# Nanobody swaps against a Nocardioides enoyl-CoA hydratase/isomerase family protein

The target was an enoyl-CoA hydratase/isomerase family protein from Nocardioides, possibly represented by one domain. Its site was largely helical, with adjoining loops, and mixed charged residues with hydrophobic ones.

Target sequence: MTADTGELTHLRLERPSDGVVLLTLDNPDQRNAMSDEMTASWVRAVDQLAGDRSVRAVVVTGEGSAFTSGGQLDWLASEPDASVDALRDRMLPFYRAWLSIRRLEVPTIAAVNGPAIGAGLCLALACDMRCSRSKAPRWASPSPSSACTRAWPAPSSCPRWSATPPPATSS

Starting nanobody (VHH), 117 residues: QVQLQESGGGLVQAGGSLRLSCAASGSISRFMSLGWYRQAPGKQRELVAVIYSSAPLYADSVKGRFTISRDNAKNTVYLQMDSLRPEDTAVYYCNAQDFSRPGGNYWGQGTQVTVSS

The two are predicted to dock like this:
Amino acid sequence: MTADTGELTHLRLERPSDGVVLLTLDNPDQRNAMSDEMTASWVRAVDQLAGDRSVRAVVVTGEGSAFTSGGQLDWLASEPDASVDALRDRMLPFYRAWLSIRRLEVPTIAAVNGPAIGAGLCLALACDMRCSRSKAPRWASPSPSSACTRAWPAPSSCPRWSATPPPATSS
Amino acid sequence: QVQLQESGGGLVQAGGSLRLSCAASGSISRFMSLGWYRQAPGKQRELVAVIYSSAPLYADSVKGRFTISRDNAKNTVYLQMDSLRPEDTAVYYCNAQDFSRPGGNYWGQGTQVTVSS
Repeated sequence: MTADTGELTHLRLERPSDGVVLLTLDNPDQRNAMSDEMTASWVRAVDQLAGDRSVRAVVVTGEGSAFTSGGQLDWLASEPDASVDALRDRMLPFYRAWLSIRRLEVPTIAAVNGPAIGAGLCLALACDMRCSRSKAPRWASPSPSSACTRAWPAPSSCPRWSATPPPATSS
Repeated sequence: QVQLQESGGGLVQAGGSLRLSCAASGSISRFMSLGWYRQAPGKQRELVAVIYSSAPLYADSVKGRFTISRDNAKNTVYLQMDSLRPEDTAVYYCNAQDFSRPGGNYWGQGTQVTVSS
């Protein structure tokens, strides 16, 4: 066995019941920002789940008060003169990594426990369904107060896997 | 300041195989994204395959036919292309991205791959 056996950083993978996988974005001190380490763990986890025939559904949520604050864009501030094409080139692999969840052929559900910002909103929209609350609940099981919907509007800035962008309102 | 040098392109018949190599002038272990894009005449450049952190990502059109790998000791990334089709004809570019540095987006000069029917 190799030393890199699938330990996940800033991401937890749990199996709360038969056939159900729970992916939790777990960097709550940074509002679950999509760090390099979390992104690498995400790609590995999705790749493993894509090959796992025992999986029947995947739920994605955030630890703590936010779903995710989105990508860490510190490098953007350090390159104020970068062209639009150069910025796109740097962002494309990042978005492809996060939206790889669309490779899964089982239902995917974003349990949106709090704010989903930027790329985090795109991730929630890449899932098949989204459930949300007015407060940031701990994930345990769906409650009657949760709202779930198949159709959420996609911002025009998300990759082309998303549906047509809606008016700028969200819950 | 990283230089990327592609090799392994050429002419091949449909159904054939090629292996592309990209040698970097420095350590490749620091790159968050390392891999291959391609551009066919009259089309936009598109992602083919990258190793993002440590995991491979593929375009849908090449999944199952292409395999990306790397050798950190040789500072080289490879693209094994099997079951080639005429629509794979393009210039293939190596790309490396170092998110820790301003301007850390490096491209090779490209290598032509031509697949004849």

All structures were modelled, and every effect on binding was judged computationally from them, without measurement. Numbering ran sequentially along each chain and followed no antibody scheme. Swaps were always in the binder, and each candidate was compared with the baseline, the best design up to that point.

## 1. Candidate R101->S/N105->D

The CDR3 swaps R101->S/N105->D greatly reduced predicted binding. Binder R101 had only grazed target E79 and R90, while N105 had rested against R90. The candidate could not be placed with confidence, so its contacts offered no explanation, and the starting design remained the baseline.

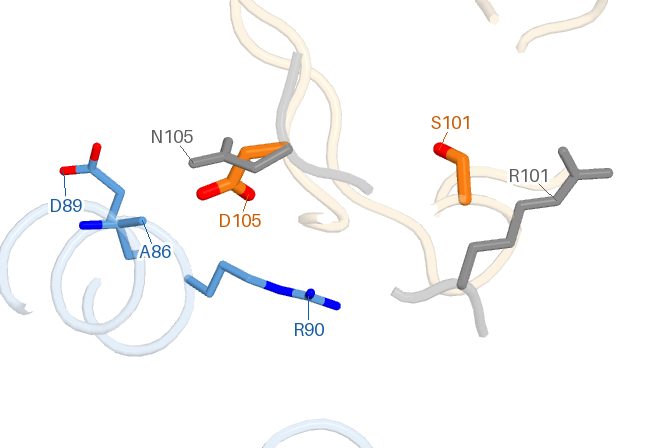
R101->S/N105->D laid onto the earlier pose near target A86, D89 and R90, with old side chains gray, new ones orange and target residues blue. The close-ups each come from a single predicted structure, whose polar contacts are dashed; the description keeps to bonds found in a majority of the models.

## 2. Candidate D98->S/R101->S

With D98->S/R101->S, both in CDR3, predicted binding improved greatly. Binder S98 kept the backbone hydrogen bond to target R90, and S101 added another. Binder M32 gained packing on target T39, P93 and F94, although S33, Y52 and S53 each gave up some contact. Removing an arginine near target R90 may have eased repulsion, but R101->S had not been sufficient alongside N105->D. Both swaps were carried forward.

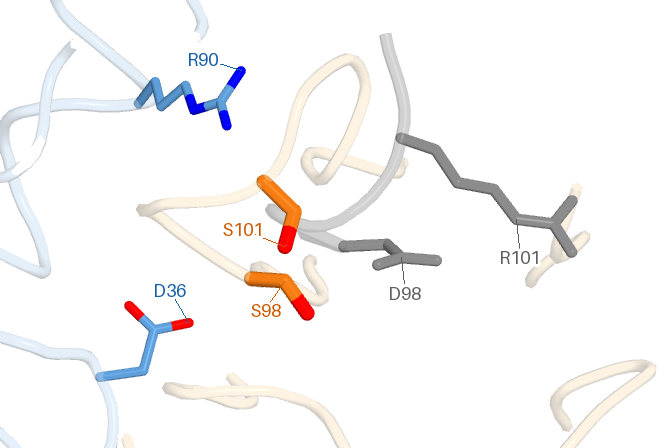
D98->S/R101->S beside target D36 and R90.

## 3. Candidate L57->G/F99->L

Predicted binding fell sharply with L57->G/F99->L, and the pose shifted. In CDR2, L57 had packed on target V43, R96, S100 and R103, whereas glycine held no steady contact. In CDR3, L99 still touched target W75, R90, M91 and F94, but lost L73 and the backbone hydrogen bonds to W75 and R90. Leucine may have filled this largely hydrophobic patch less well than an aromatic ring. The baseline stood.

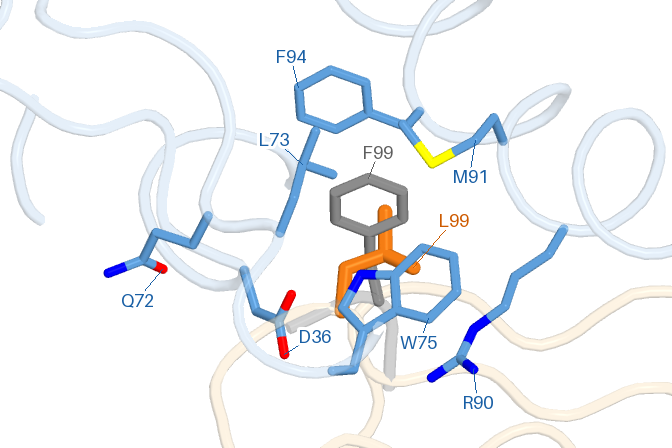
F99->L among target D36, L73, W75, R90, M91 and F94.

## 4. Candidate Y52->G/S53->G

Y52->G/S53->G in CDR2 caused a large reduction in predicted binding and was discarded. Binder Y52 had packed on target A40, V43, P93 and A97 and hydrogen-bonded to the P93 backbone. In the candidate's different pose, G52 merely brushed P93. Position 53 was marginal before and after, making the missing ring the likelier cause.

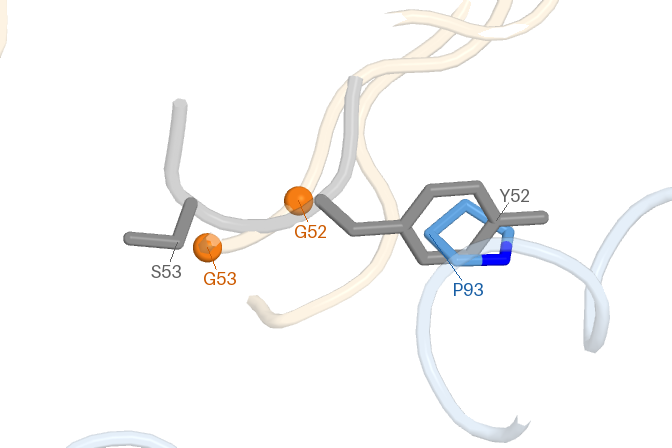
Y52->G/S53->G near target P93, with the old binder laid onto the new pose.

## 5. Candidate L57->G/S100->G

For L57->G/S100->G, predicted binding was far below the baseline, and no reliable pose emerged. Besides removing the leucine's packing again, this candidate deleted the hydroxyl of binder S100 in CDR3, which had hydrogen-bonded to target D36 and Q72. Either loss, or the flexibility of glycine, could have been responsible. Neither swap was kept.

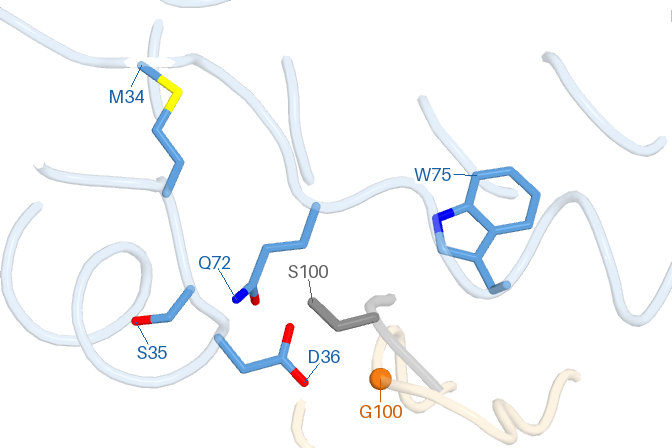
S100->G near target M34, S35, D36, Q72 and W75.

## 6. Candidate A59->W/P102->W

Introducing A59->W/P102->W strongly reduced predicted binding, leaving the baseline in place. In CDR2, W59 packed on target R96, which alanine had scarcely reached. In CDR3, however, W102 lost the proline's packing on target W75. Binder F99 also lost target L73, and binder S100 its bond to Q72, suggesting that the proline had helped shape the loop.

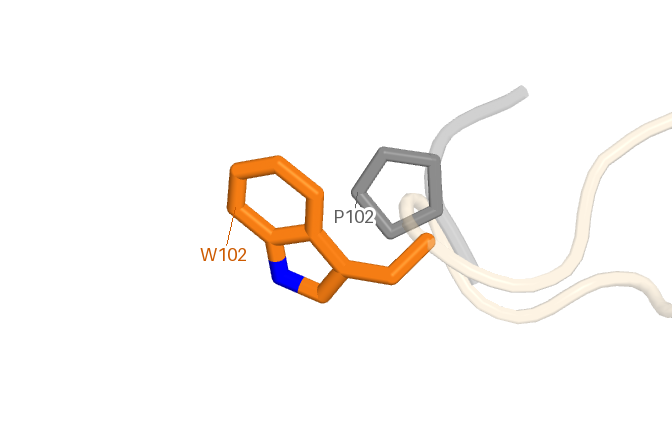
P102->W, with the old binder laid onto the new pose and no target residue close enough to draw.

## 7. Candidate S53->G/S100->E

S53->G/S100->E lowered predicted binding by a wide margin and was dropped. Position 53 stayed peripheral, but binder E100 kept none of the serine's bonds to target D36 and Q72. A longer, acidic side chain was plausibly repelled by D36. Binder M32 lost target T39, P93 and F94, while binder Y37 and V50 settled against P93.

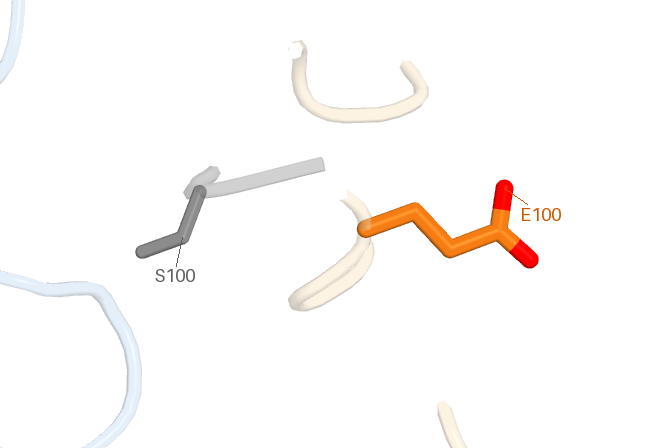
S100->E, with the old binder laid onto the new pose and no target residue near enough to show.

## 8. Candidate S98->Y/P102->F

A large drop in predicted binding followed the CDR3 swaps S98->Y/P102->F. Binder Y98 lost the backbone hydrogen bond to target R90, only skimming it and D36. F102, like tryptophan before it, failed to hold target W75. The aromatic rings may have distorted the loop, though their effects were not separated. The baseline was retained.

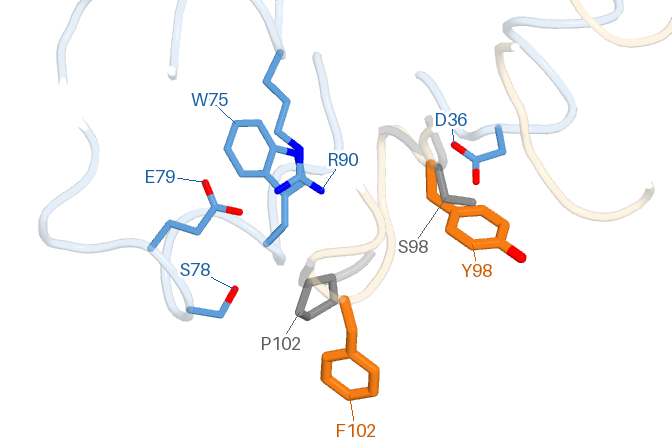
S98->Y/P102->F near target D36, W75, S78, E79 and R90.

## 9. Candidate L57->D/S98->L

Predicted binding improved with L57->D/S98->L. Binder D57 exchanged the leucine's broad packing for a salt bridge with target R96, a charge pairing that may explain the gain. L98 preserved the backbone bond to target R90, showing that this bond could accommodate a larger side chain than serine. Binder Y52 gained a hydrogen bond to the target A97 backbone, while M32 traded target P93 and F94 for A40. This pair entered the baseline together.

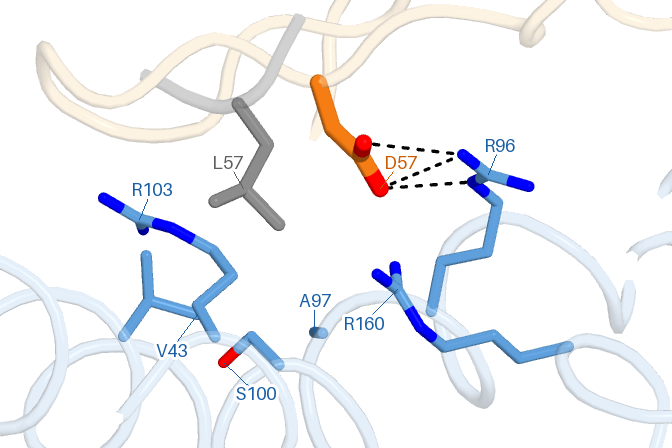
L57->D near target V43, R96, A97, S100, R103 and R160.

## 10. Candidate M32->S/Q97->N

M32->S/Q97->N left predicted binding essentially unchanged. In CDR1, M32 had packed on target D36 and A40, whereas serine only brushed D36. In CDR3, N97 kept the glutamine's bond to the target R90 backbone and replaced its packing on R90 with a further hydrogen bond. Binder F99 lost its backbone bond to target D36. Gains and losses may have cancelled, and the baseline was kept.

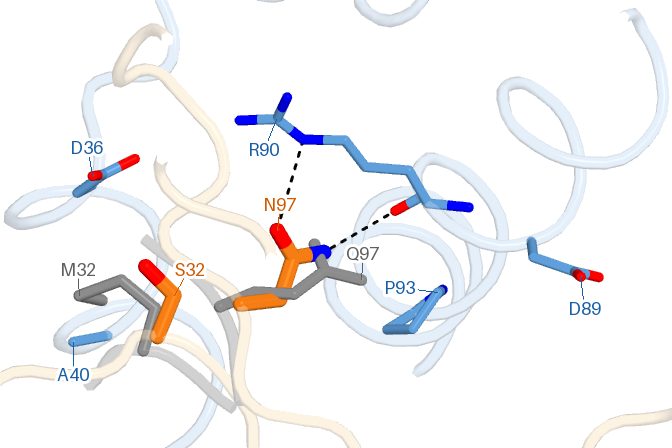
M32->S/Q97->N near target D36, A40, D89, R90 and P93.

## 11. Candidate A55->I/Q97->N

The pair A55->I/Q97->N improved predicted binding and became the baseline. In CDR2, A55 had hardly reached target V43 and D47, but isoleucine packed on both and on R44. N97 retained the bond to the target R90 backbone. Binder M32 regained target P93 and F94, and F99 regained L73, while Y52 lost its bond to A97. Better filling of the helix surface by I55 was a plausible cause, although that swap was not tested alone.

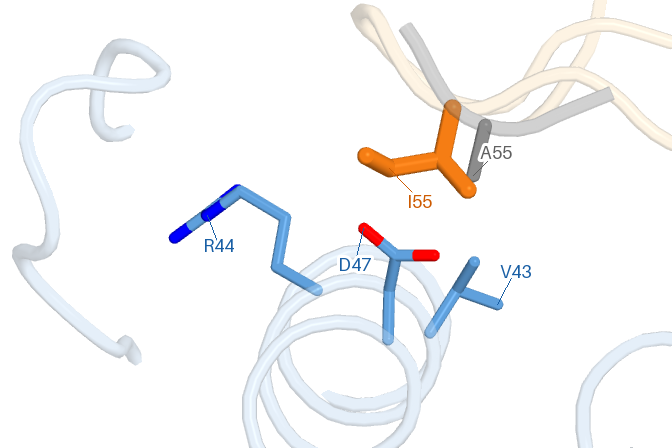
A55->I beside target V43, R44 and D47.

## 12. Candidate Y52->F/S100->N

Predicted binding was reduced by Y52->F/S100->N. Binder F52 still packed on target V43, P93 and A97 but, lacking a hydroxyl, lost the bond to the P93 backbone. Binder N100 kept the bonds to target D36 and Q72 and added others to the M34 and Q72 backbones. These additions did not make up the difference, perhaps because the tyrosine's bond mattered more or asparagine strained the loop. The baseline held.

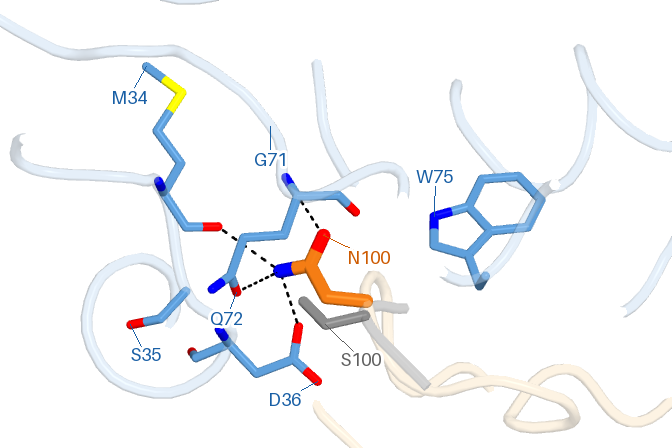
S100->N among target M34, S35, D36, G71, Q72 and W75.

## 13. Candidate D57->V/N97->E

With D57->V/N97->E, predicted binding dropped steeply and the pose became uncertain. Valine could not reproduce the salt bridge to target R96. Glutamate lacked the amide hydrogen with which N97 had probably bonded to the target R90 backbone. Both explanations were inferred from the baseline, which was retained.

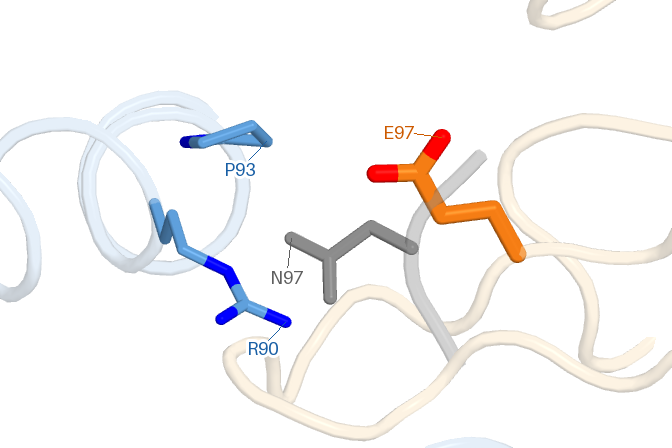
N97->E near target R90 and P93.

## 14. Candidate Y52->V/D57->Y

The CDR2 swaps Y52->V/D57->Y reduced predicted binding and were not adopted. Binder V52 still packed on target V43, P93 and A97, without the backbone bond. Y57 lay against target A97 and S100 instead of pairing with R96, and binder I55 lost target R44. Packing appeared to be an inadequate substitute for the lost polar interactions.

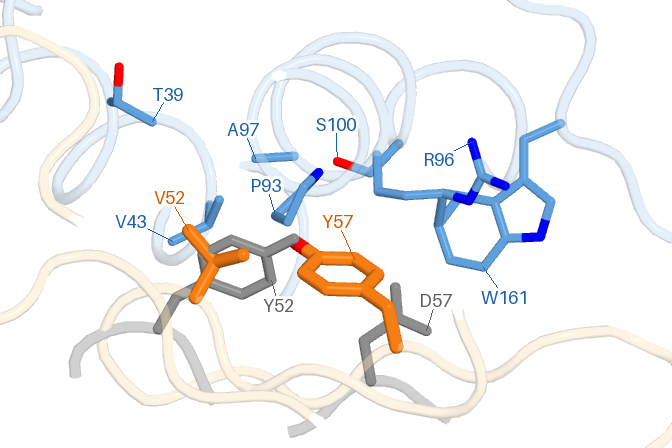
Y52->V/D57->Y near target T39, V43, P93, R96, A97 and S100.

## 15. Candidate Y52->H/I55->D

Y52->H/I55->D gave a large reduction in predicted binding and no dependable pose. Histidine put a shorter, more polar ring where tyrosine had covered target V43, P93 and A97. Aspartate replaced the isoleucine that had packed on target V43, R44 and D47, and may have been repelled by D47. Neither swap was carried forward.

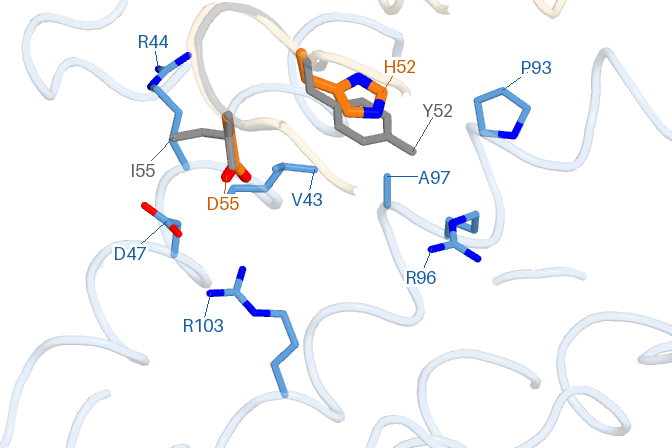
Y52->H/I55->D laid onto the earlier pose near target V43, R44, D47, P93, R96 and A97.

## Final design and what the predictions favored

Candidate 11 was the best design overall. It differed from the start by A55->I/L57->D/Q97->N/D98->L/R101->S, with greatly improved predicted binding and a confidently modelled interface.

Final sequence: QVQLQESGGGLVQAGGSLRLSCAASGSISRFMSLGWYRQAPGKQRELVAVIYSSIPDYADSVKGRFTISRDNAKNTVYLQMDSLRPEDTAVYYCNANLFSSPGGNYWGQGTQVTVSS

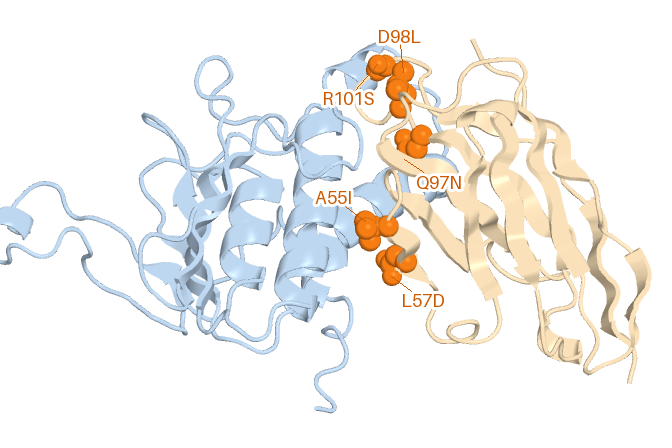
The final complex, with the target pale blue, the binder pale orange and side chains that differ from the start as orange spheres.

Because swaps came in pairs, preferences at single positions remained inferences. In CDR2, the predictions favored tyrosine at 52 to cover target V43, P93 and A97 and bond to the P93 backbone. They also favored a branched hydrophobe at 55 against target V43, R44 and D47, and aspartate at 57 opposite target R96.

In CDR3, they favored phenylalanine at 99 against target L73, W75, M91 and F94, a small hydrogen-bonding serine at 100 beside target D36 and Q72, and proline at 102 on target W75. Target R90 was a hub, engaged by an amide at binder 97, the backbones of F99 and S101, and the side chain of N105. Serine or leucine served at 98. Framework residues Y37, Q44, R45, L47 and W107 supported the interface along target R88, D89 and L92.

The predictions argued against replacing Y52, putting glycine at 57 or 100, placing aromatic rings at 98 or 102, and introducing acids at 55, 97, 100 or 105.